# Reading a thioredoxin minibinder one change at a time

The target is a bacterial thioredoxin, a member of the family of small proteins that carry out thiol–disulfide exchange. The site covers its tryptophan-bearing active-site motif and the neighboring loops, which offer both nonpolar surface and exposed backbone.

Target sequence: MHYTCPSCAAINRIPEDQQQKLQAQCGRCKQPLFNGHPVELNDSNFQRFLLKNDLPVVVDFWASWCGPCQMMAPVFTQLCGQMQQQMRFAKVNTEQAQQTSAQLGIRSIPTLIVYHQGKEIDRLAGALPAPQLQQWLQAALSKIH

Starting binder, 63 residues: QSFYEAYQKFLKRLAKRKGSLTAFELMQEFNAFPYEWYLKNGKPDAKDYKRSLKEIKEFIASN

The two are predicted to dock like this:
Amino acid sequence: MHYTCPSCAAINRIPEDQQQKLQAQCGRCKQPLFNGHPVELNDSNFQRFLLKNDLPVVVDFWASWCGPCQMMAPVFTQLCGQMQQQMRFAKVNTEQAQQTSAQLGIRSIPTLIVYHQGKEIDRLAGALPAPQLQQWLQAALSKIH
Amino acid sequence: QSFYEAYQKFLKRLAKRKGSLTAFELMQEFNAFPYEWYLKNGKPDAKDYKRSLKEIKEFIASN
């Protein structure tokens, strides 16, 4: 499967062996491909990221001034660590990605959107605790055929 | 008008229809107002937003 490096954005092919997946390094920059952290996206790389990854992608739209966004951030990172082999986790700071946020019709934050192959699968407005967010993500994944 | 003053007016308007909204619909209203205000006015003052979040907590508890 194709997987963009979280450090240098180079496209990598990940082997099917799960142990090799966890230890996989970028062929270009040699940094870990699975580093347990959401990828930061902006107006210049958002669409490319959605199209260049074979895994489903969940995107957290947030802003630094948004208290509920800050409270959800550790939950989102926790689930990234738990689910990074099932889906990509990404974050978009709406203060720095105003074109993307407007084009996607973001009207509240935090907002979560699940994508697969560039197509929106589901979205959710609001912060959730880890169990409810995980349940919502699993439900979104089940819609992908 | 400050972000806090605008939020106070919003909560007064929301109170009139609070009983017709679910907890989920209330949370959607609380999250949408600050983003809508931001789009028109720029970044909310951090102290005003923190103060407004405390008011939201009390607003919910009055149910």
């Amino acid at each position: 499967m194709h997987y963009t490096c979280p450090s240098c954005a180079a496209i990598n092919r990940i082997p099917e062996d799960q142990q090799q997946k966890l230890q996989a390094q970028c062929g270009r920059c040699k940094q870990p491909l699975f580093n347990g952290h959401p990828v930061e996206l902006n107006d210049s790389n958002f669409q490319r990221f959605l199209l260049k990854n074979d895994l489903p992608v969940v995107v957290d739209f947030w802003a630094s001034w948004c208290g509920p966004c800050q409270m959800m951030a550790p939950v989102f990172t926790q689930l990234c660590g738990q689910m990074q082999q099932q889906m990509r986790f990404a974050k978009v700071n709406t203060e720095q990605a105003q074109q993307t946020s407007a084009q996607l019709g973001i009207r509240s934050i935090p907002t979560l959107i699940v994508y697969h192959q560039g197509k929106e699968i589901d979205r959710l407005a609001g912060a959730l605790p880890a169990p409810q967010l995980q349940q919502w993500l699993q439900a979104a994944l089940s819609k992908i055929h | 008008q400050s972000f806090y003053e605008a939020y106070q007016k919003f909560l007064k308007r929301l109170a009139k229809r609070k009983g017709s909204l679910t907890a989920f619909e209330l949370m959607q209203e609380f999250n949408a107002f600050p983003y809508e205000w931001y789009l028109k006015n720029g970044k909310p003052d951090a102290k005003d937003y923190k103060r407004s979040l405390k008011e939201i907590k009390e607003f919910i508890a009055s149910n």

At the start, binder residues P34, Y35 and Y38 in helix 2, K43 and P44 in the following loop, and Y49 in helix 3 gather around target W65. Farther away, binder F24 in helix 2 rests against target L124.

All structures and effects on binding described here are computed by a structure prediction model, and none is measured in a laboratory. Each round makes one change to the reference, the best design so far.

## Round 1: P34W

P34W is predicted to weaken binding greatly, so the starting design remains the reference. The helix 2 proline lies against target W65, whereas the tryptophan variant cannot be placed reliably. A large double ring probably does not fit this crowded spot.

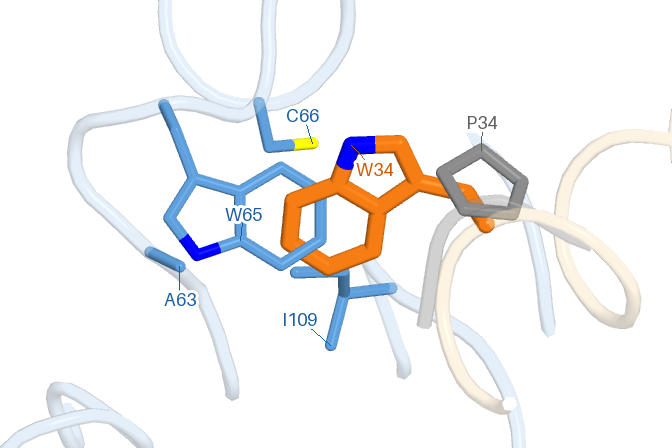
P34W overlaid on the reference pose, with the old side chain gray, the new one orange, and target W65, C66 and I109 among the residues in blue. Only one of the repeated predictions is pictured each time, with dashes for its possible hydrogen bonds; the text counts only contacts that most of the models share.

## Round 2: Y38L

With Y38L, predicted affinity falls sharply, and the change is dropped. Y38 in helix 2 contacts target W65, and with leucine the binding arrangement becomes uncertain. Leucine is hydrophobic too, but may be a poor substitute for a flat ring beside tryptophan.

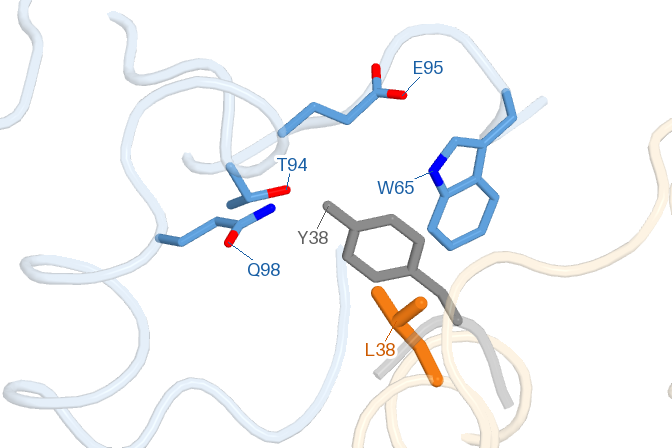
Y38L beside target W65, T94, E95 and Q98.

## Round 3: F30W

F30W is predicted to strengthen binding greatly, and this variant becomes the reference. Phenylalanine at this helix 2 position has no consistent target contact, while tryptophan just reaches target P68. Elsewhere, binder F24 gains packing against target L128, and binder Q28 gains a hydrogen bond to the backbone of target A125. Since the direct contact is so light, the benefit may come partly from better seating of the whole helix.

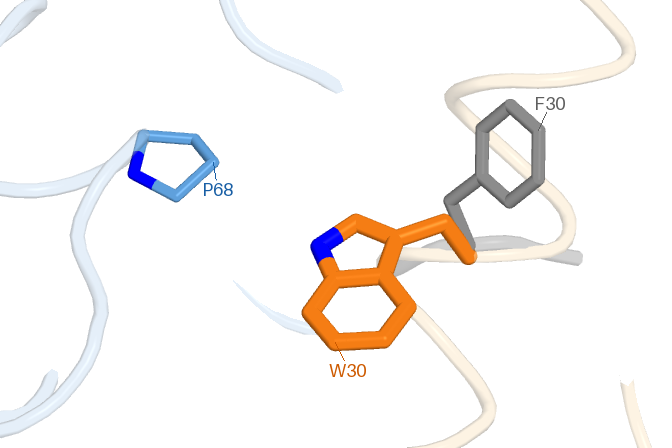
F30W beside target P68.

## Round 4: K43W

The calculation strongly disfavors K43W, so lysine stays. K43 in the binder's loop leans on target W65, but the variant has no dependable placement. Lysine's flexible carbon chain can lie along an aromatic ring, perhaps in a space too tight for tryptophan.

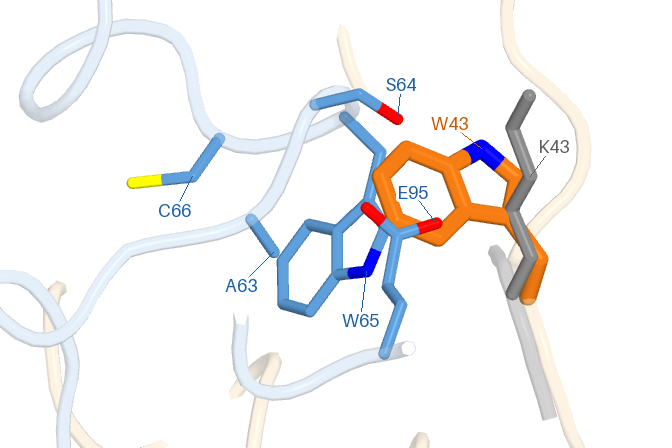
K43W overlaid on the reference pose near target S64, W65 and E95.

## Round 5: L39M

Predicted affinity falls steeply with L39M, and the reference stands. Neither side chain at this helix 2 position touches the target consistently, and binder Y38 even gains a hydrogen bond to target Q98. The contacts do not explain the loss.

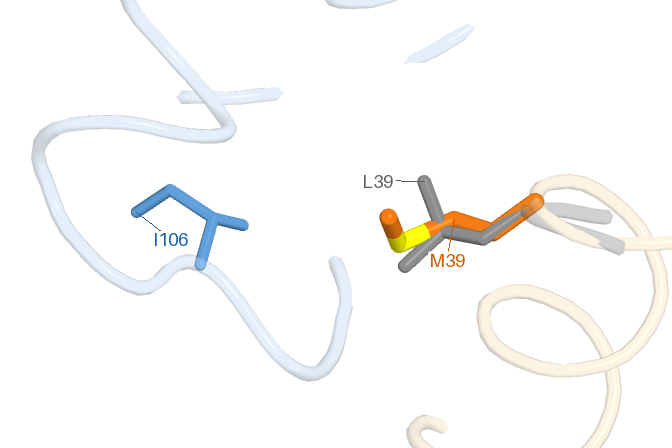
L39M with target I106.

## Round 6: Y49H

Y49H is predicted to weaken binding severely and is set aside. In the reference, this helix 3 tyrosine sits against target W65 and C66 and hydrogen-bonds to the backbone of target G67. With histidine, the model cannot settle on a complex. The smaller ring probably cannot supply both the packing and the reach of tyrosine's hydroxyl.

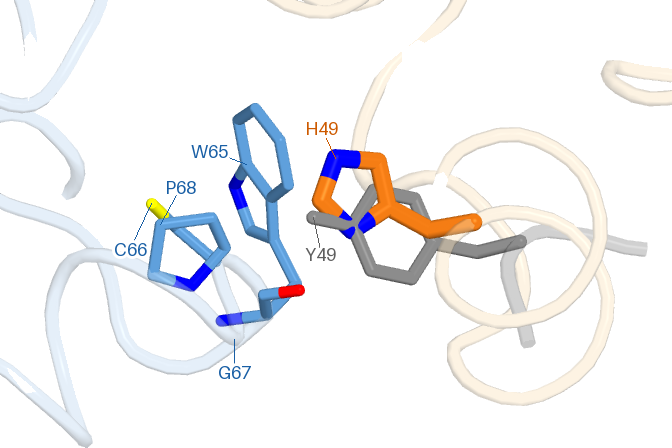
Y49H beside target W65, C66, G67 and P68.

## Round 7: Y35W

Y35W is heavily disfavored by the calculation, so tyrosine remains. From helix 2, Y35 nestles among target W65, T94, I106, R107, S108 and I109, bridging several loops. The variant's position on the target is uncertain, which suggests that this niche does not accept a larger ring.

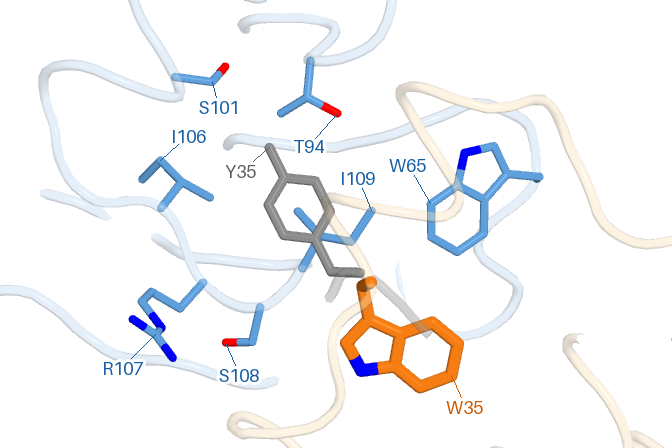
Y35W overlaid on the reference pose among target W65, T94, I106 and I109.

## Round 8: Q28N

With Q28N, predicted affinity falls a long way, and glutamine is kept. Q28 in helix 2 hydrogen-bonds to the backbone of target A125. Asparagine only grazes that residue, and binder F24 loses its packing against target L128. The amide is the same, but a side chain one carbon shorter apparently cannot deliver it to the backbone.

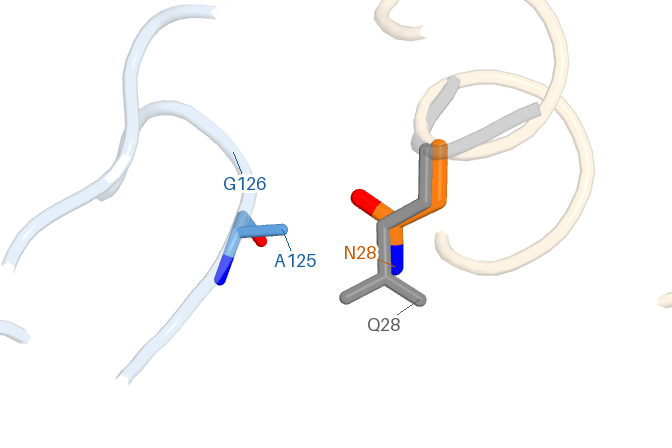
Q28N beside target A125 and G126.

## Round 9: Y35K

Y35K is predicted to weaken binding greatly and is discarded. Tyrosine's broad contact with target W65, T94 and I106 through I109 gives way to an unreliable model of the complex. Lysine probably fills the niche poorly, and it brings a charge that is costly to bury.

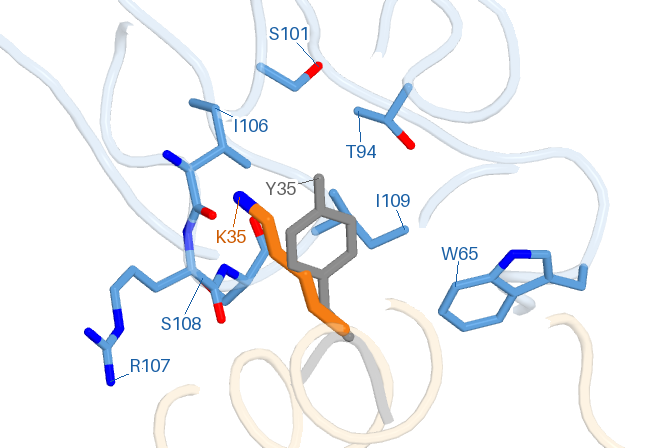
Y35K overlaid on the reference pose among target W65, T94, R107 and I109.

## Round 10: E36Q

Predicted affinity rises with E36Q, which joins F30W in the reference. Glutamate at this helix 2 position only brushes target R107, while glutamine hydrogen-bonds to its backbone. An acid might seem the natural partner for arginine, but the contact here is with the main chain. Glutamine's amide can donate a hydrogen bond, as a charged carboxylate cannot, which may explain the gain.

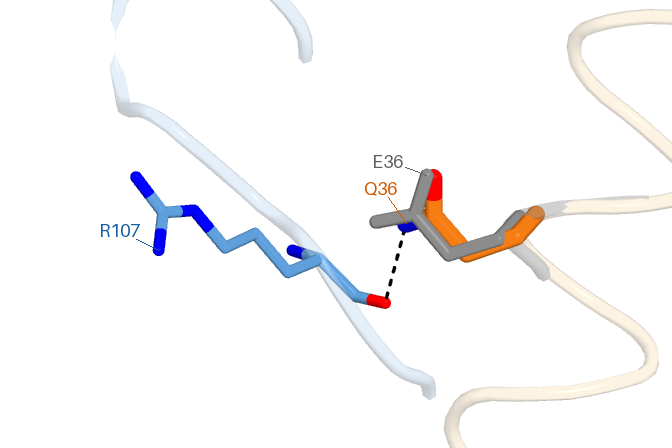
E36Q beside target R107.

## Round 11: A32N

The calculation strongly disfavors A32N, so alanine stays. Both residues make only glancing contact from helix 2 with target R107 and S108, yet binder F24 loses its packing against target L128. The larger, polar side chain may nudge the helix out of position.

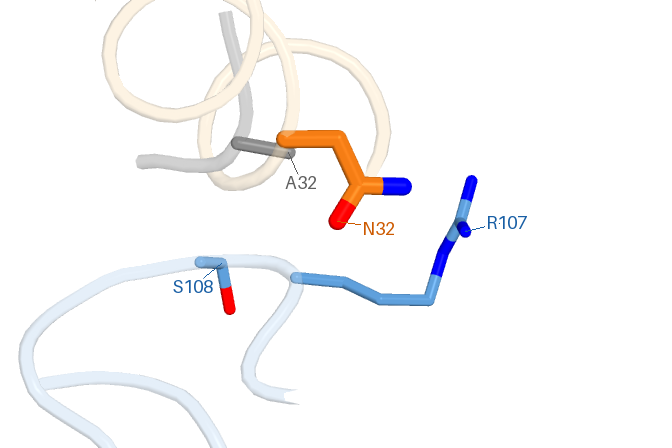
A32N beside target R107 and S108.

## Round 12: P44M

P44M is predicted to weaken binding substantially and is not kept. Methionine preserves this loop position's contact with target W65, and new packing appears between binder A46 and target W65 and between binder Y49 and target P68. However, binder F24 and K43 lose their packing against target L128 and W65, respectively, and binder Q28 loses its bond to target A125. Proline's rigidity may hold the loop in a shape that suits the whole interface.

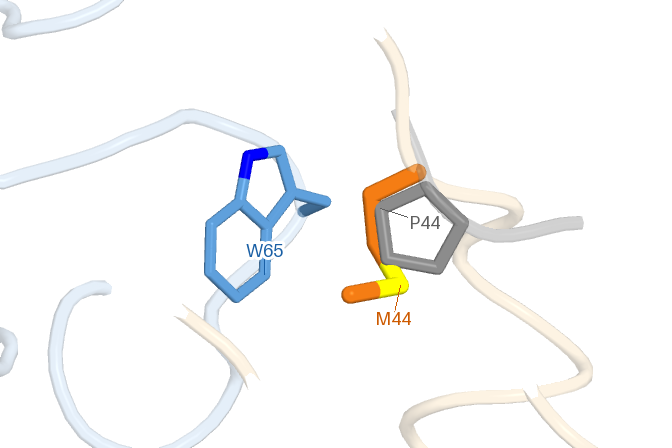
P44M beside target W65.

## Round 13: Q28E

Predicted affinity falls with Q28E, leaving the reference unchanged. Glutamate still rests against target A125, but the backbone hydrogen bond disappears, along with binder F24's packing against target L128. Together with the larger penalty for Q28N, this suggests that the position needs both glutamine's length and its hydrogen-bond donor.

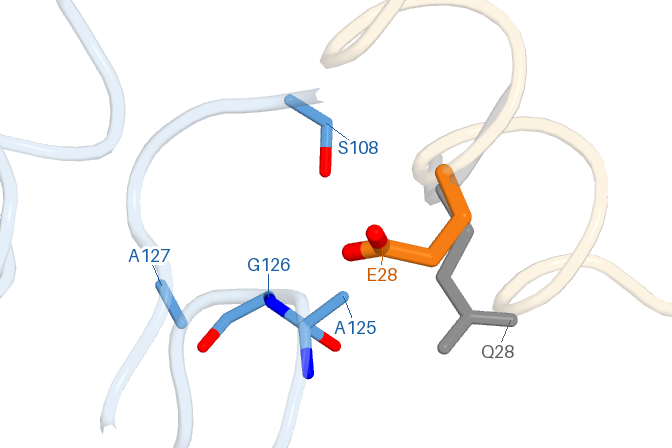
Q28E with target S108, A125, G126 and A127.

## Round 14: Y49M

Y49M is strongly disfavored by the calculation, and tyrosine is retained. The reference engages target W65, C66 and G67 through this side chain, while the variant yields no trustworthy arrangement. Like histidine, methionine lacks the hydroxyl-bearing ring that seems to suit this spot.

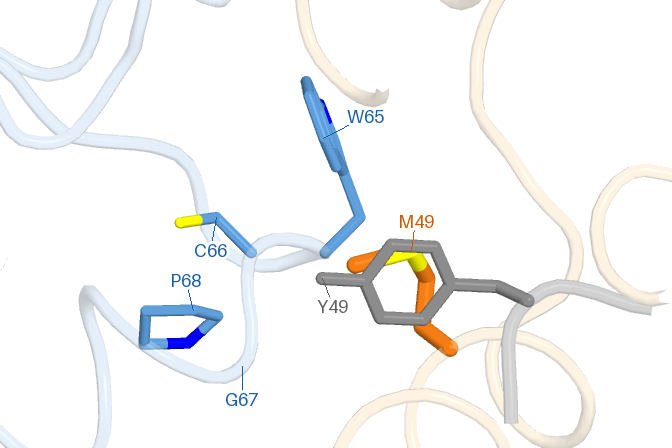
Y49M beside target W65, C66, G67 and P68.

## Round 15: Q36D

With Q36D, predicted affinity falls sharply, so glutamine stays. The hydrogen bond to the backbone of target R107 is lost, and aspartate makes no lasting target contact. It is shorter and negatively charged, which fits the idea that this position needs a donor with enough reach.

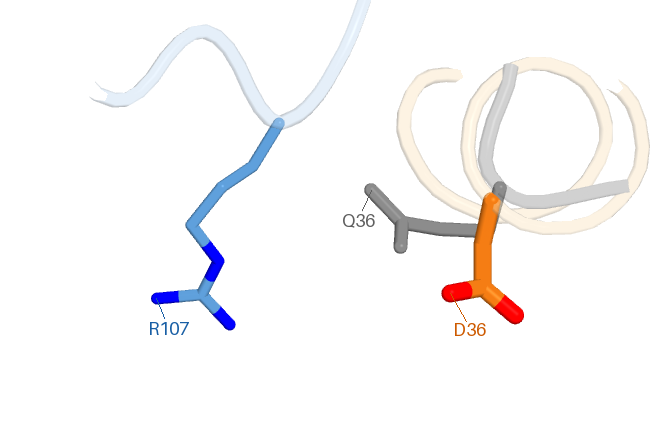
Q36D with target R107.

## Round 16: Y35A

Y35A is predicted to weaken binding severely and is dropped. A methyl group replaces the ring that spans target W65, T94 and I106 through I109, and the binder no longer docks convincingly. Alanine probably leaves the niche empty. With larger, charged and smaller replacements all disfavored, tyrosine appears to be a close fit.

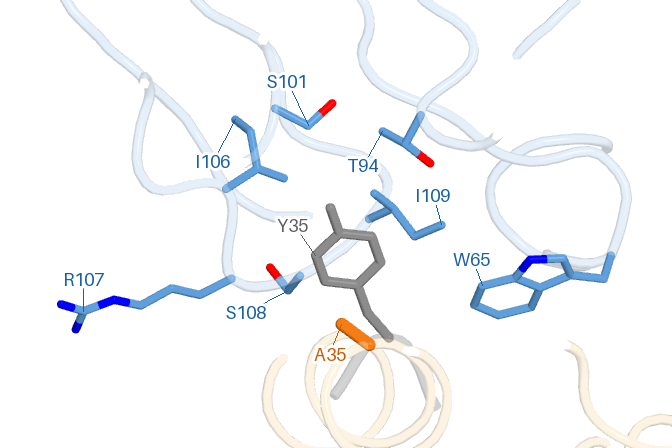
Y35A overlaid on the reference pose among target W65, T94, I106 and I109.

## Round 17: P34A

The calculation favors P34A, which enters the reference alongside F30W and E36Q. Alanine touches target W65 more lightly than proline does, but binder F24 gains packing against target G126, and binder W30 now settles against target P68. Proline disrupts helical hydrogen bonding, so alanine may let helix 2 sit better while avoiding the bulk of P34W.

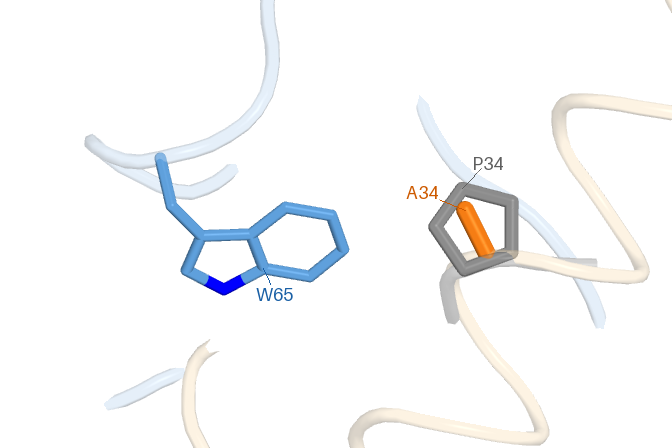
P34A beside target W65.

## Round 18: W30I

Predicted affinity falls steeply with W30I, and tryptophan remains. Isoleucine gives up the packing against target P68 and finds no stable contact of its own, although binder A34 now packs against target W65. Aromatic faces pair well with proline rings, and of the three residues tried here, only tryptophan seems large enough to reach.

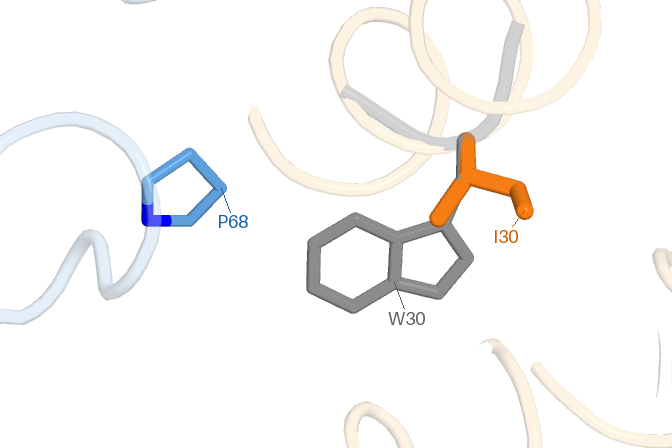
W30I with target P68.

## Round 19: K43Y

K43Y is predicted to weaken binding greatly, so the reference stands. Tyrosine keeps the contact with target W65 and adds packing and a hydrogen bond with target E95. Binder N31 and A34 also gain packing against target I109 and W65, respectively. In exchange, binder W30, P44 and Y49 lose theirs against target P68, W65 and C66, in that order. As with K43W, a bulky ring here may displace the binder, at a cost the new contacts do not repay.

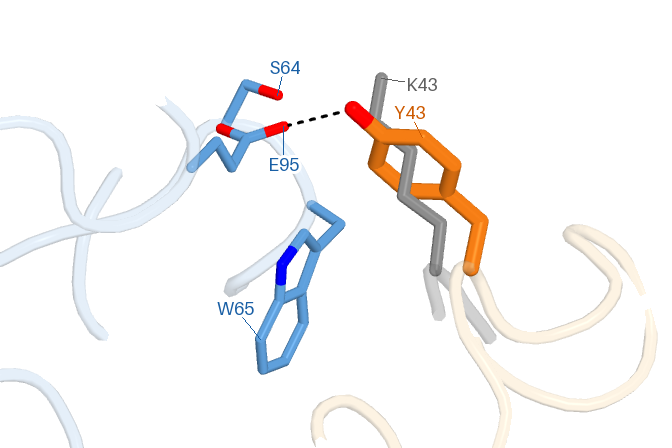
K43Y beside target S64, W65 and E95.

## The resulting design: F30W+P34A+E36Q

The best design is F30W+P34A+E36Q. The calculation favors it by a large margin over the start and models its interface with confidence.

Final sequence: QSFYEAYQKFLKRLAKRKGSLTAFELMQEWNAFAYQWYLKNGKPDAKDYKRSLKEIKEFIASN

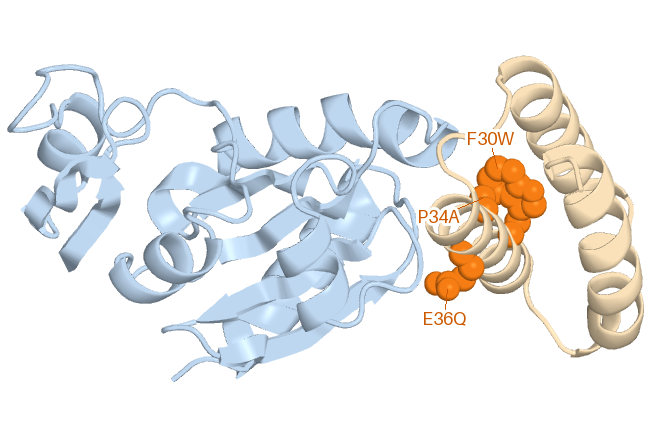
The final complex, with the target pale blue, the binder pale orange, and the side chains changed by F30W+P34A+E36Q as orange spheres.

## What this target wants from a binder

The predictions favor a binder that surrounds target W65. Binder Y35 fills the adjoining niche, Y38 adds an aromatic ring, and Y49 combines packing with a hydrogen bond to the backbone of target G67. In the binder's loop, slender K43 and rigid P44 complete the enclosure.

Along helix 2, the predictions favor large aromatics where there is surface to cover: F24 against target G126 and L128, and W30 against target P68. They favor long, neutral amides where backbone is exposed: Q28 for target A125 and Q36 for target R107. Small alanines do best among the residues tried at binder positions 32 and 34, and leucine is preferred to methionine at 39 for reasons the contacts do not reveal.

The calculation disfavors replacing the interface tyrosines or the loop proline, shrinking W30, adding bulk at binder positions 32, 34 or 43, and swapping the interface glutamines for shorter or acidic residues. It also warns against judging a change by its new contacts alone, since these can come at the expense of others across the interface.